The target was an acylphosphatase from a Chloroflexota bacterium.

Target sequence: MKIVSILINGKVQGVGFRAFVLGCANSRGLIGWVKNLRDGRVNIVAGGSEHDLDVFLAAVKSGPPGSKVNHIIVDEVQYDERLNNGLQNFVVVGR

Starting nanobody, numbered sequentially along the chain: EVQLVESGGGVVQPGGSLRLSCVASRIDYSILIMAWYRQTPGNQRDWLATIMFLGGTNYADSVKGRFTVSRDNAKNTVYLQMNSLRPEDTALYYCRDIIFEYWGQGTLVTVSS

Co-folded model of the target and the binder:
């Protein structure tokens, strides 16, 4: 299992972006979460196969109608306690 | 604004090798899917190879076995290793960010004796 941490900058809050990400993640069977950050960005931590993650990364750039993705930063993560210790699905975090 | 910068082009004898590099100008931007193209005068740009963020690769038949694409995500850099070069490989080589649709300005490779 590969894990990535993704930061998305743009018009990505208040536009249904987290629900869009959840749909993309579920269609690939990924585990992890998506949350809004106070600075206006969206953070995703996703775990899955390299192929499924690469497909997911390309898909999240599109976003739902009304969104605009300006920048994506991706970091590979060696270990995440939640993903490695029990999380079995993909969830939206926060309000 | 993101700029892609190619480097590593030059003059090489037939049978030789070169390694091209492509780097994004910003650290707050990850190259997700990157492709190499080449162009000779009067022709369209020809696709050569594609690399995904986590390393999936695909190659045009004309270069398979001679060219290898790779990446170093810590450096936000993608490479094209070109081996067994032939005179017909002489071209301007471009990198392209497939997701955000940026082009580099190109680096010239000349294969001649």
């Amino acid at each position: 299992m590969k894990i990535v941490s993704i930061l998305i900058n743009g018009k990505v809050q208040g536009v249904g972006f987290r629900a869009f990400v959840l749909g993309c993640a579920n269609s690939r069977g990924l585990i992890g979460w998506v949350k809004n950050l106070r600075d206006g960005r969206v953070n995703i931590v996703a775990g899955g196969s390299e192929h499924d993650l690469d497909v997911f990364l390309a898909a999240v750039k599109s976003g739902p109608p009304g969104s605009k993705v300006n920048h994506i930063i991706v970091d590979e993560v060696q270990y995440d306690e939640r993903l490695n210790n029990g999380l079995q699905n993909f969830v939206v975090v926060g309000r | 604004e993101v700029q892609l910068v190619e480097s590593g082009g030059g003059v090489v004898q037939p049978g030789g090798s070169l390694r091209l590099s492509c780097v994004a100008s910003r650290i707050d931007y990850s190259i997700l899917i990157m492709a190499w193209y080449r162009q000779t005068p009067g022709n369209q740009r020809d696709w050569l190879a594609t690399i995904m963020f986590l390393g999936g690769t695909n190659y045009a038949d004309s270069v398979k076995g001679r060219f290898t694409v790779s990446r170093d995500n810590a450096k936000n850099t993608v490479y094209l290793q070109m081996n067994s070069l032939r005179p017909e490989d002489t071209a301007l080589y471009y990198c392209r960010d497939i997701i955000f649709e940026y082009w580099g300005q190109g680096t010239l490779v000349t294969v001649s004796s």

Every structure, gain, loss and tie described here was computed rather than measured.

## Trial 1: L32F, I33F, F53S

L32F, I33F and F53S together scored far below the starting design. In the binder, Leu32 had rested against target Ile72 and Val74, Phe53 against Leu57 and Val74, and Ile33 had grazed Ala58. The variant had no reliable placement, perhaps because it crowded one part of this hydrophobic patch while uncovering another.

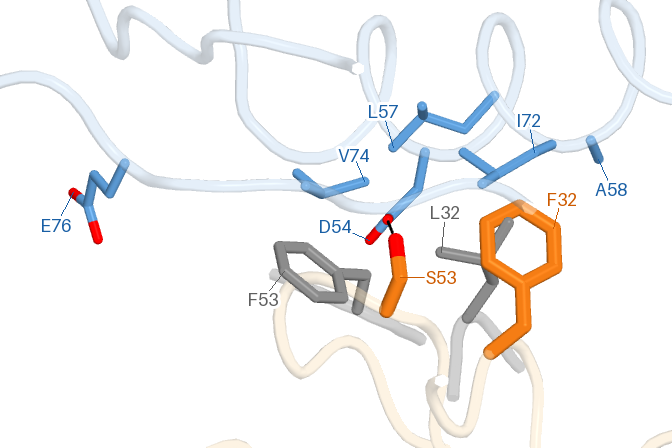
L32F and F53S near target Leu57, Ile72 and Val74, with old side chains gray, new ones orange and target residues blue. In every panel, a dashed line is a polar contact in that particular model; some don't hold up in repeat predictions, and the text doesn't count them.

## Trial 2: M52G

M52G alone badly underperformed the start in silico. Met52, in the binder's CDR2, had leaned on target Asp54, and with glycine the complex became uncertain. At this stage the loop may have depended on that side chain for support.

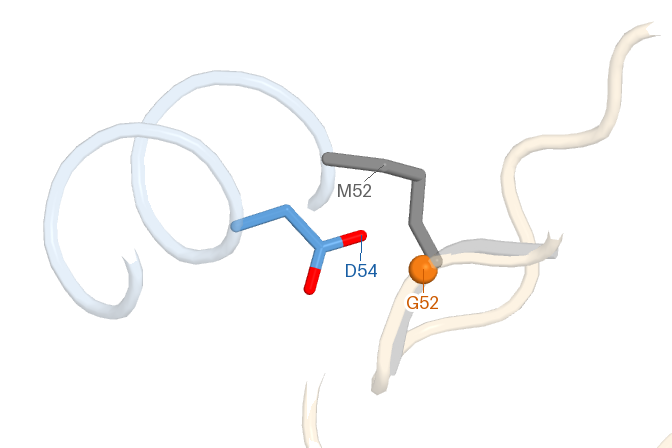
M52G beside target Asp54.

## Trial 3: L54M

L54M scored about level with the start and was not kept. Like leucine, methionine lay against target Lys2, Glu50, Leu53 and Asp54, preserving the backbone hydrogen bond to Asp54. Target Glu76 lost both its contact with this residue and its hydrogen bond from binder Asn73. A similarly sized hydrophobic side chain apparently served about equally well.

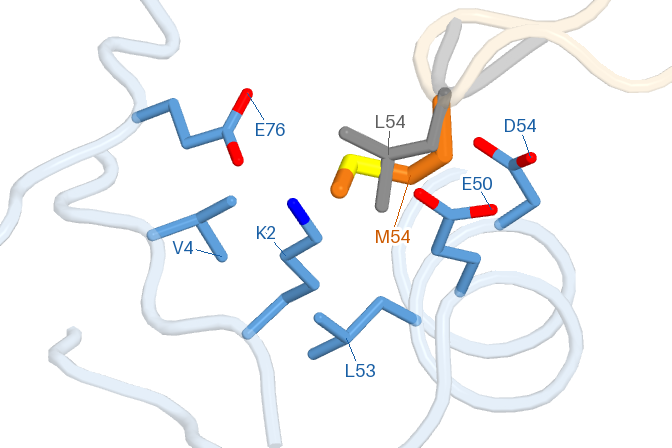
L54M among target Lys2, Glu50, Leu53, Asp54 and Glu76.

## Trial 4: F100W

With F100W, the design scored below the start. Phe100, in the binder's CDR3, had fitted against target Lys61, Val69, Asn70 and Ile72. Tryptophan gave no dependable pose, possibly because its larger ring did not fit there.

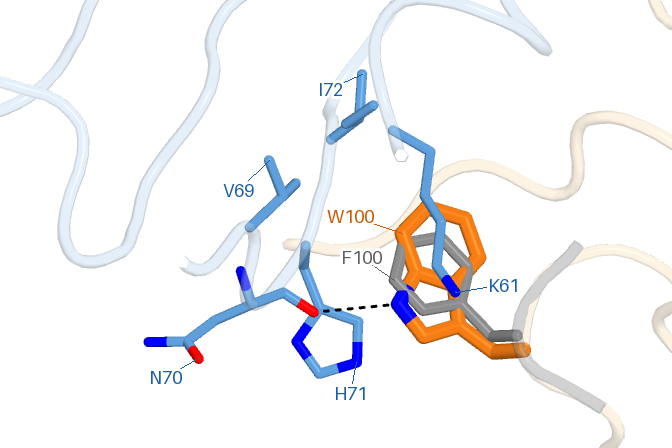
F100W near target Lys61, Val69, Asn70 and Ile72.

## Trial 5: S30T, M52G, F100D

Combining S30T, M52G and F100D scored far below the start. Binder Ser30 had paired backbone to backbone with target Ile72 and hydrogen-bonded to the backbone of Val74, tying CDR1 to a strand. The variant could not be placed reliably. Since M52G had done similar damage alone, this said little about the other changes.

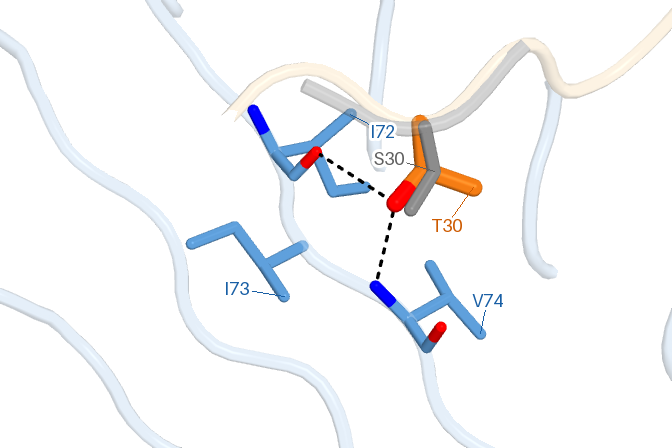
S30T beside target Ile72, Ile73 and Val74.

## Trial 6: S30Y, F53I, L54T

S30Y, F53I and L54T heavily underperformed the start in silico. They put a large ring beside the target strand, removed the ring covering target Leu57 and Val74, and shortened the side chain facing target Leu53. Any of these might explain why no convincing complex emerged.

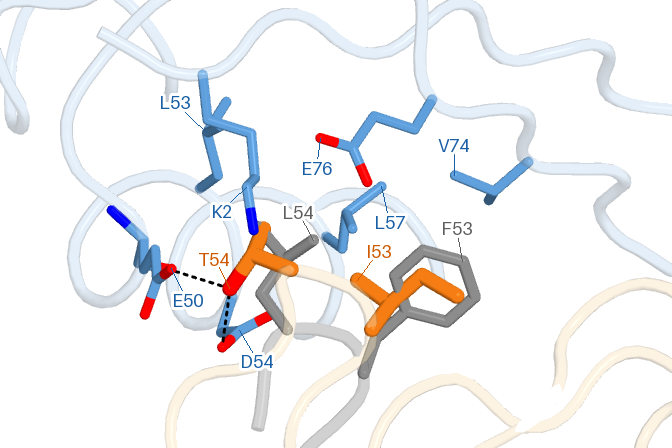
L54T and F53I near target Leu53, Asp54, Leu57 and Val74.

## Trial 7: S30L, I33Q, G56H

The variant with S30L, I33Q and G56H scored far below the start, and its position on the target was unresolved. Binder Ile33 and Gly56 had only skimmed target Ala58 and Asp54, respectively. Ser30 had sat close against the strand, so crowding by leucine was a plausible cause, though not an isolated one.

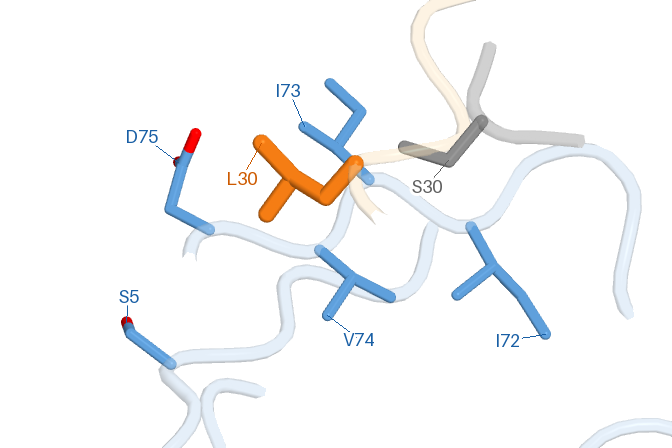
S30L laid onto the earlier design's pose, beside target Ile72, Ile73 and Val74.

## Trial 8: I99L

I99L outperformed the start in silico and became the running best. Before and after, this CDR3 residue touched Ala58 and Lys61 on the target helix, so its partners did not explain the gain. Leucine branches farther from the backbone than isoleucine and may have settled more comfortably.

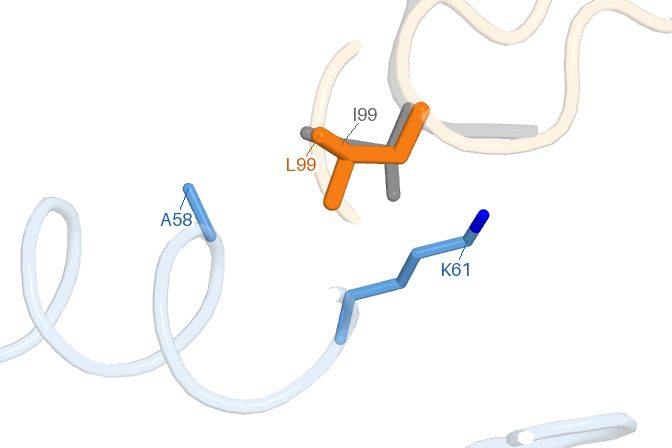
I99L against target Ala58 and Lys61.

## Trial 9: L32W, L54Y, G55R

Adding L32W, L54Y and G55R gave a design that scored far below the running best. Both binder leucines had nestled against the target, Leu32 at Ile72 and Val74 and Leu54 between helix and strands, while Gly55 had brushed target Asp54. All three residues grew and no trustworthy pose remained, suggesting crowding without showing where.

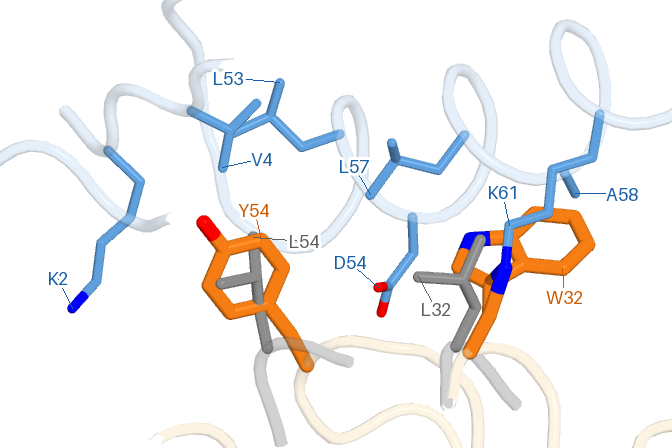
L54Y and L32W near target Val4, Leu53, Leu57 and Lys61.

## Trial 10: Y29K, L54F, G56T

Y29K, L54F and G56T scored above the running best and were carried forward. Binder Lys29 still touched target His71, and Thr56 only grazed target Asp54. Phe54 kept most of leucine's partners but reached target Val4 in place of Glu76, while binder Ser30 gained packing against target Val74. Better hydrophobic contact may have helped, although no single change could be credited.

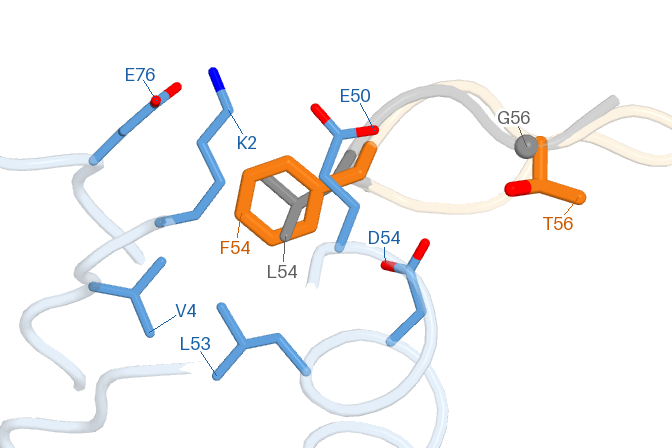
L54F and G56T near target Val4, Glu50, Leu53 and Asp54.

## Trial 11: K29Y, S30T, F100D

In silico, K29Y, S30T and F100D underperformed the running best. Binder Tyr29 stayed on target His71, and Thr30 retained the strand hydrogen bonds but lost target Ile73. Asp100 exchanged the ring's broad packing for a salt bridge with target Lys61. Binder Leu99 lost its backbone hydrogen bond to that lysine, while Leu32 gained contact with it and with target Leu57. The losses apparently outweighed the gains in this combination.

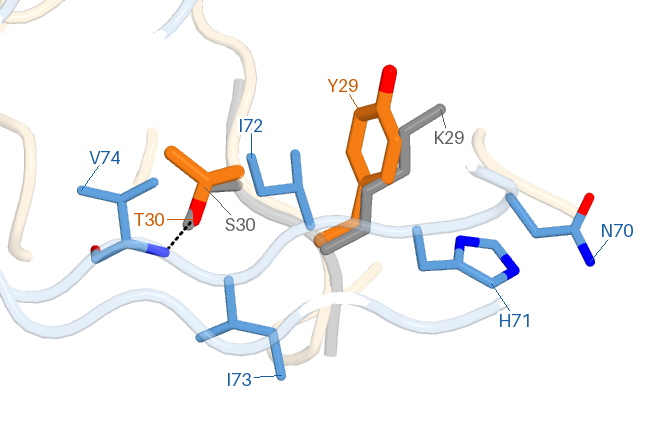
S30T and K29Y along target His71, Ile72, Ile73 and Val74.

## Trial 12: K29Y, F54T

K29Y paired with F54T scored far below the running best and left the binding pose in doubt. Binder Tyr29 had sat against target His71 in earlier designs, so suspicion fell on Thr54. Small and polar, it probably could not fill the space phenylalanine had occupied beside target Val4 and Leu53.

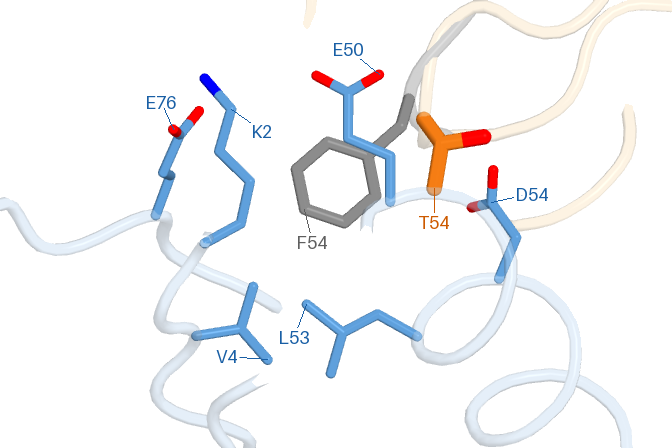
F54T laid onto the earlier design's pose, near target Val4, Leu53 and Asp54.

## Trial 13: K29S, F54L, F100D

A design carrying K29S, F54L and F100D outperformed the running best in silico and replaced it. Binder Ser29 kept target His71 and added a hydrogen bond to the backbone of Ile72, while binder Asp28 now hydrogen-bonded to His71. Leu54 still reached target Val4, and Asp100 formed its salt bridge with target Lys61.

Some packing on target Ile72 and Ile73 was lost, as was the backbone bond from binder Leu99 to target Lys61. Since Asp100 had also appeared in trial 11, the new CDR1 hydrogen bonds were a plausible reason for the different outcome.

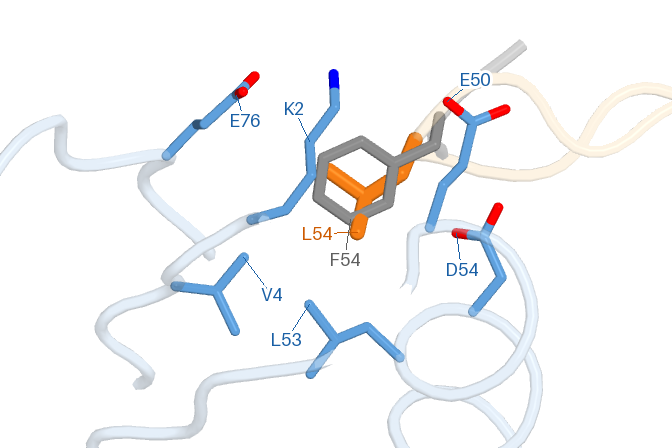
F54L among target Val4, Glu50, Leu53 and Asp54.

## Trial 14: S29T, T56S, D100G

S29T, T56S and D100G scored far below the running best, with no credible pose. By now binder Thr56 had packed against target His51 and Asp54 and hydrogen-bonded to Glu50 and Asp54. Serine removed its methyl group, Thr29 added one beside the target strand, and Gly100 could not form the salt bridge. Their effects could not be separated.

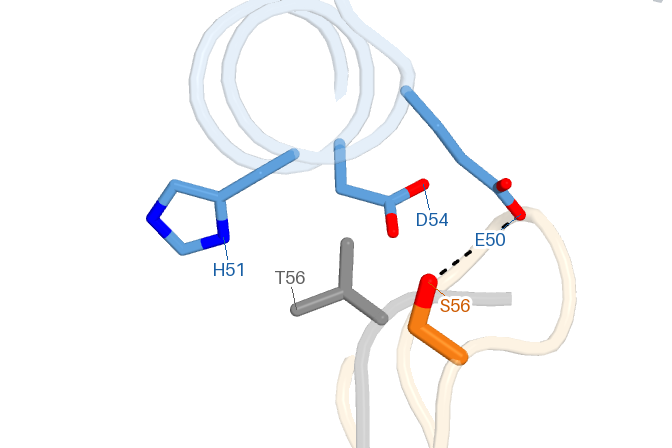
T56S beside target Glu50, His51 and Asp54.

## Trial 15: D28T, M52G, N58K

Together, D28T, M52G and N58K scored above the running best and were kept. Binder Thr28 preserved the hydrogen bond and packing with target His71, Gly52 hardly reached target Asp54, and Lys58 made no lasting contact. Thr56 now bonded to the backbone of target Glu50, replacing its earlier bond to that residue. These contacts did not clearly explain the gain. M52G, so damaging in trial 2, was tolerated here, perhaps because Thr56 now anchored CDR2.

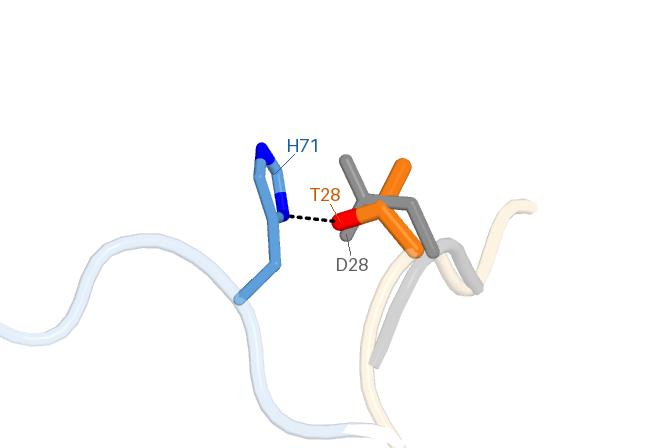
D28T beside target His71.

## Trial 16: T28D, S30T, I98A

T28D, S30T and I98A roughly tied with the running best and were not adopted. Binder Asp28 and Thr30 reproduced their predecessors' contacts with the target strand, although Ser29 stopped packing against target Ile72. Binder position 98 had no steady partner before or after. The strand seemed to accept more than one set of small polar residues.

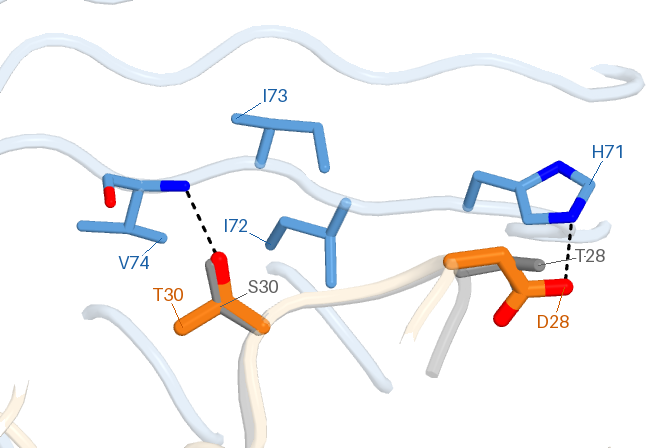
S30T and T28D along target His71, Ile72 and Val74.

## Trial 17: L32V, L54V, G55P

With L32V, L54V and G55P, the design greatly underperformed the running best in silico. The binder shifted: Val32 lost target Lys61, Val54 touched Lys2 instead of Val4, and Pro55 remained marginal. Binder Ser29 also lost packing on target Ile72, and Thr56 its bond to Glu50. The valines may have been too short, or proline may have constrained the loop.

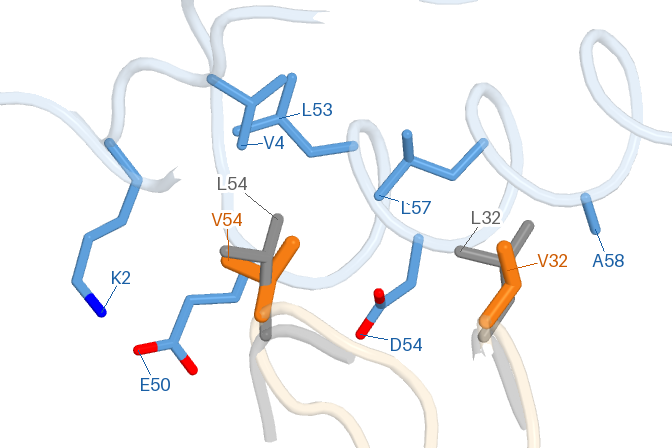
L54V and L32V near target Lys2, Val4, Leu53 and Leu57.

## Trial 18: T28I, F53T, L54S

T28I, F53T and L54S scored far below the running best, and no well-defined complex was predicted. Isoleucine lacked the hydroxyl that binder Thr28 had offered target His71. The other changes stripped away hydrophobic bulk that had covered target Val4, Leu53, Leu57 and Val74, probably a serious loss.

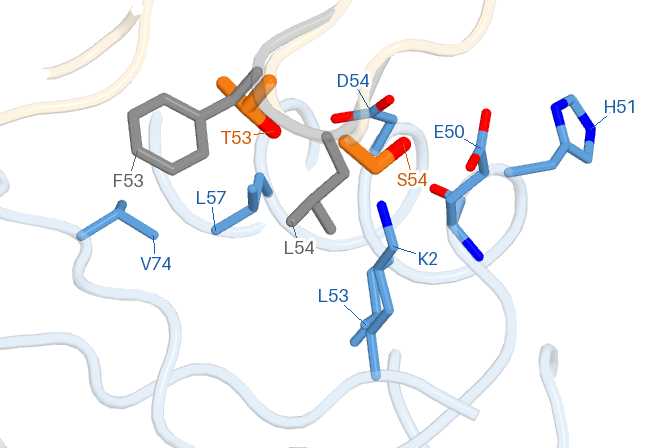
L54S and F53T laid onto the earlier design's pose, near target Leu53, Leu57 and Val74.

## Trial 19: G55R, I98V

G55R with I98V outperformed the running best in silico, and both were kept. Binder Gly55 had only skirted target Glu50 and Asp54, whereas Arg55 formed a salt bridge with target Glu76, which binder Leu54 now touched too. Val98, like isoleucine, had no steady target contact. The new charge pair was the likelier contributor, though it was not tested alone.

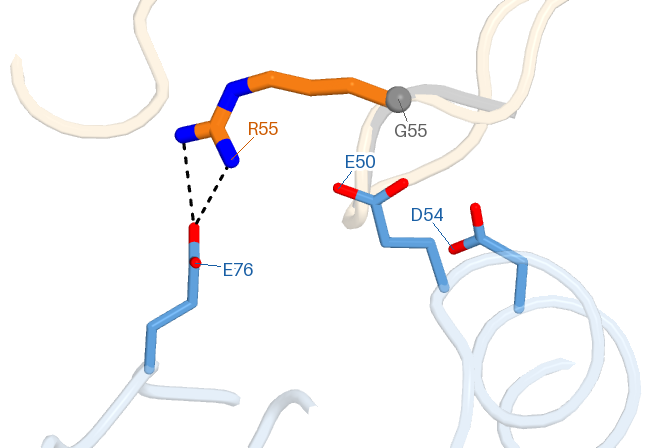
G55R near target Glu50, Asp54 and Glu76.

## The final design

Trial 19 gave the overall best, which scored far above the start and had a confidently predicted interface. It carried D28T, Y29S, M52G, G55R, G56T, N58K, I98V, I99L and F100D.

Final sequence: EVQLVESGGGVVQPGGSLRLSCVASRITSSILIMAWYRQTPGNQRDWLATIGFLRTTKYADSVKGRFTVSRDNAKNTVYLQMNSLRPEDTALYYCRDVLDEYWGQGTLVTVSS

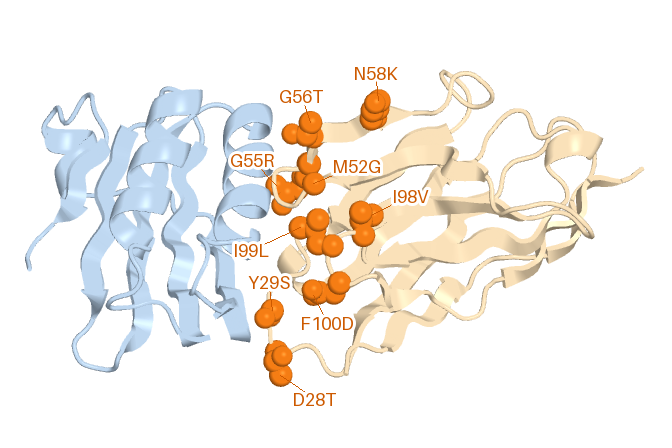
The whole final complex, with the target pale blue, the binder pale orange and side chains that differ from the start as orange spheres.

## What this target wants from a binder

The predictions favored a hydrophobic center: binder Leu32, Phe53, Leu54 and Leu99 against the target helix from Glu50 to Lys61 and the neighboring strands. Binder position 54 also accepted methionine or phenylalanine. Along the target strand from His71 to Val74, they favored small hydrogen-bonding residues: threonine or aspartate at binder position 28 and serine at 29 and 30, with Thr30 tolerated in one setting.

Around that center, the best model placed binder Thr56 against target Glu50, His51 and Asp54, and paired binder Arg55 with target Glu76 and binder Asp100 with target Lys61.

The predictions disfavored Trp100 and designs with small residues at binder position 54, replacements for Phe53 or Leu32, or bulk at position 30, although most of that evidence came from combined changes. Gly52, Arg55 and Asp100 each appeared in both higher- and lower-scoring designs, so they were favored only in suitable company.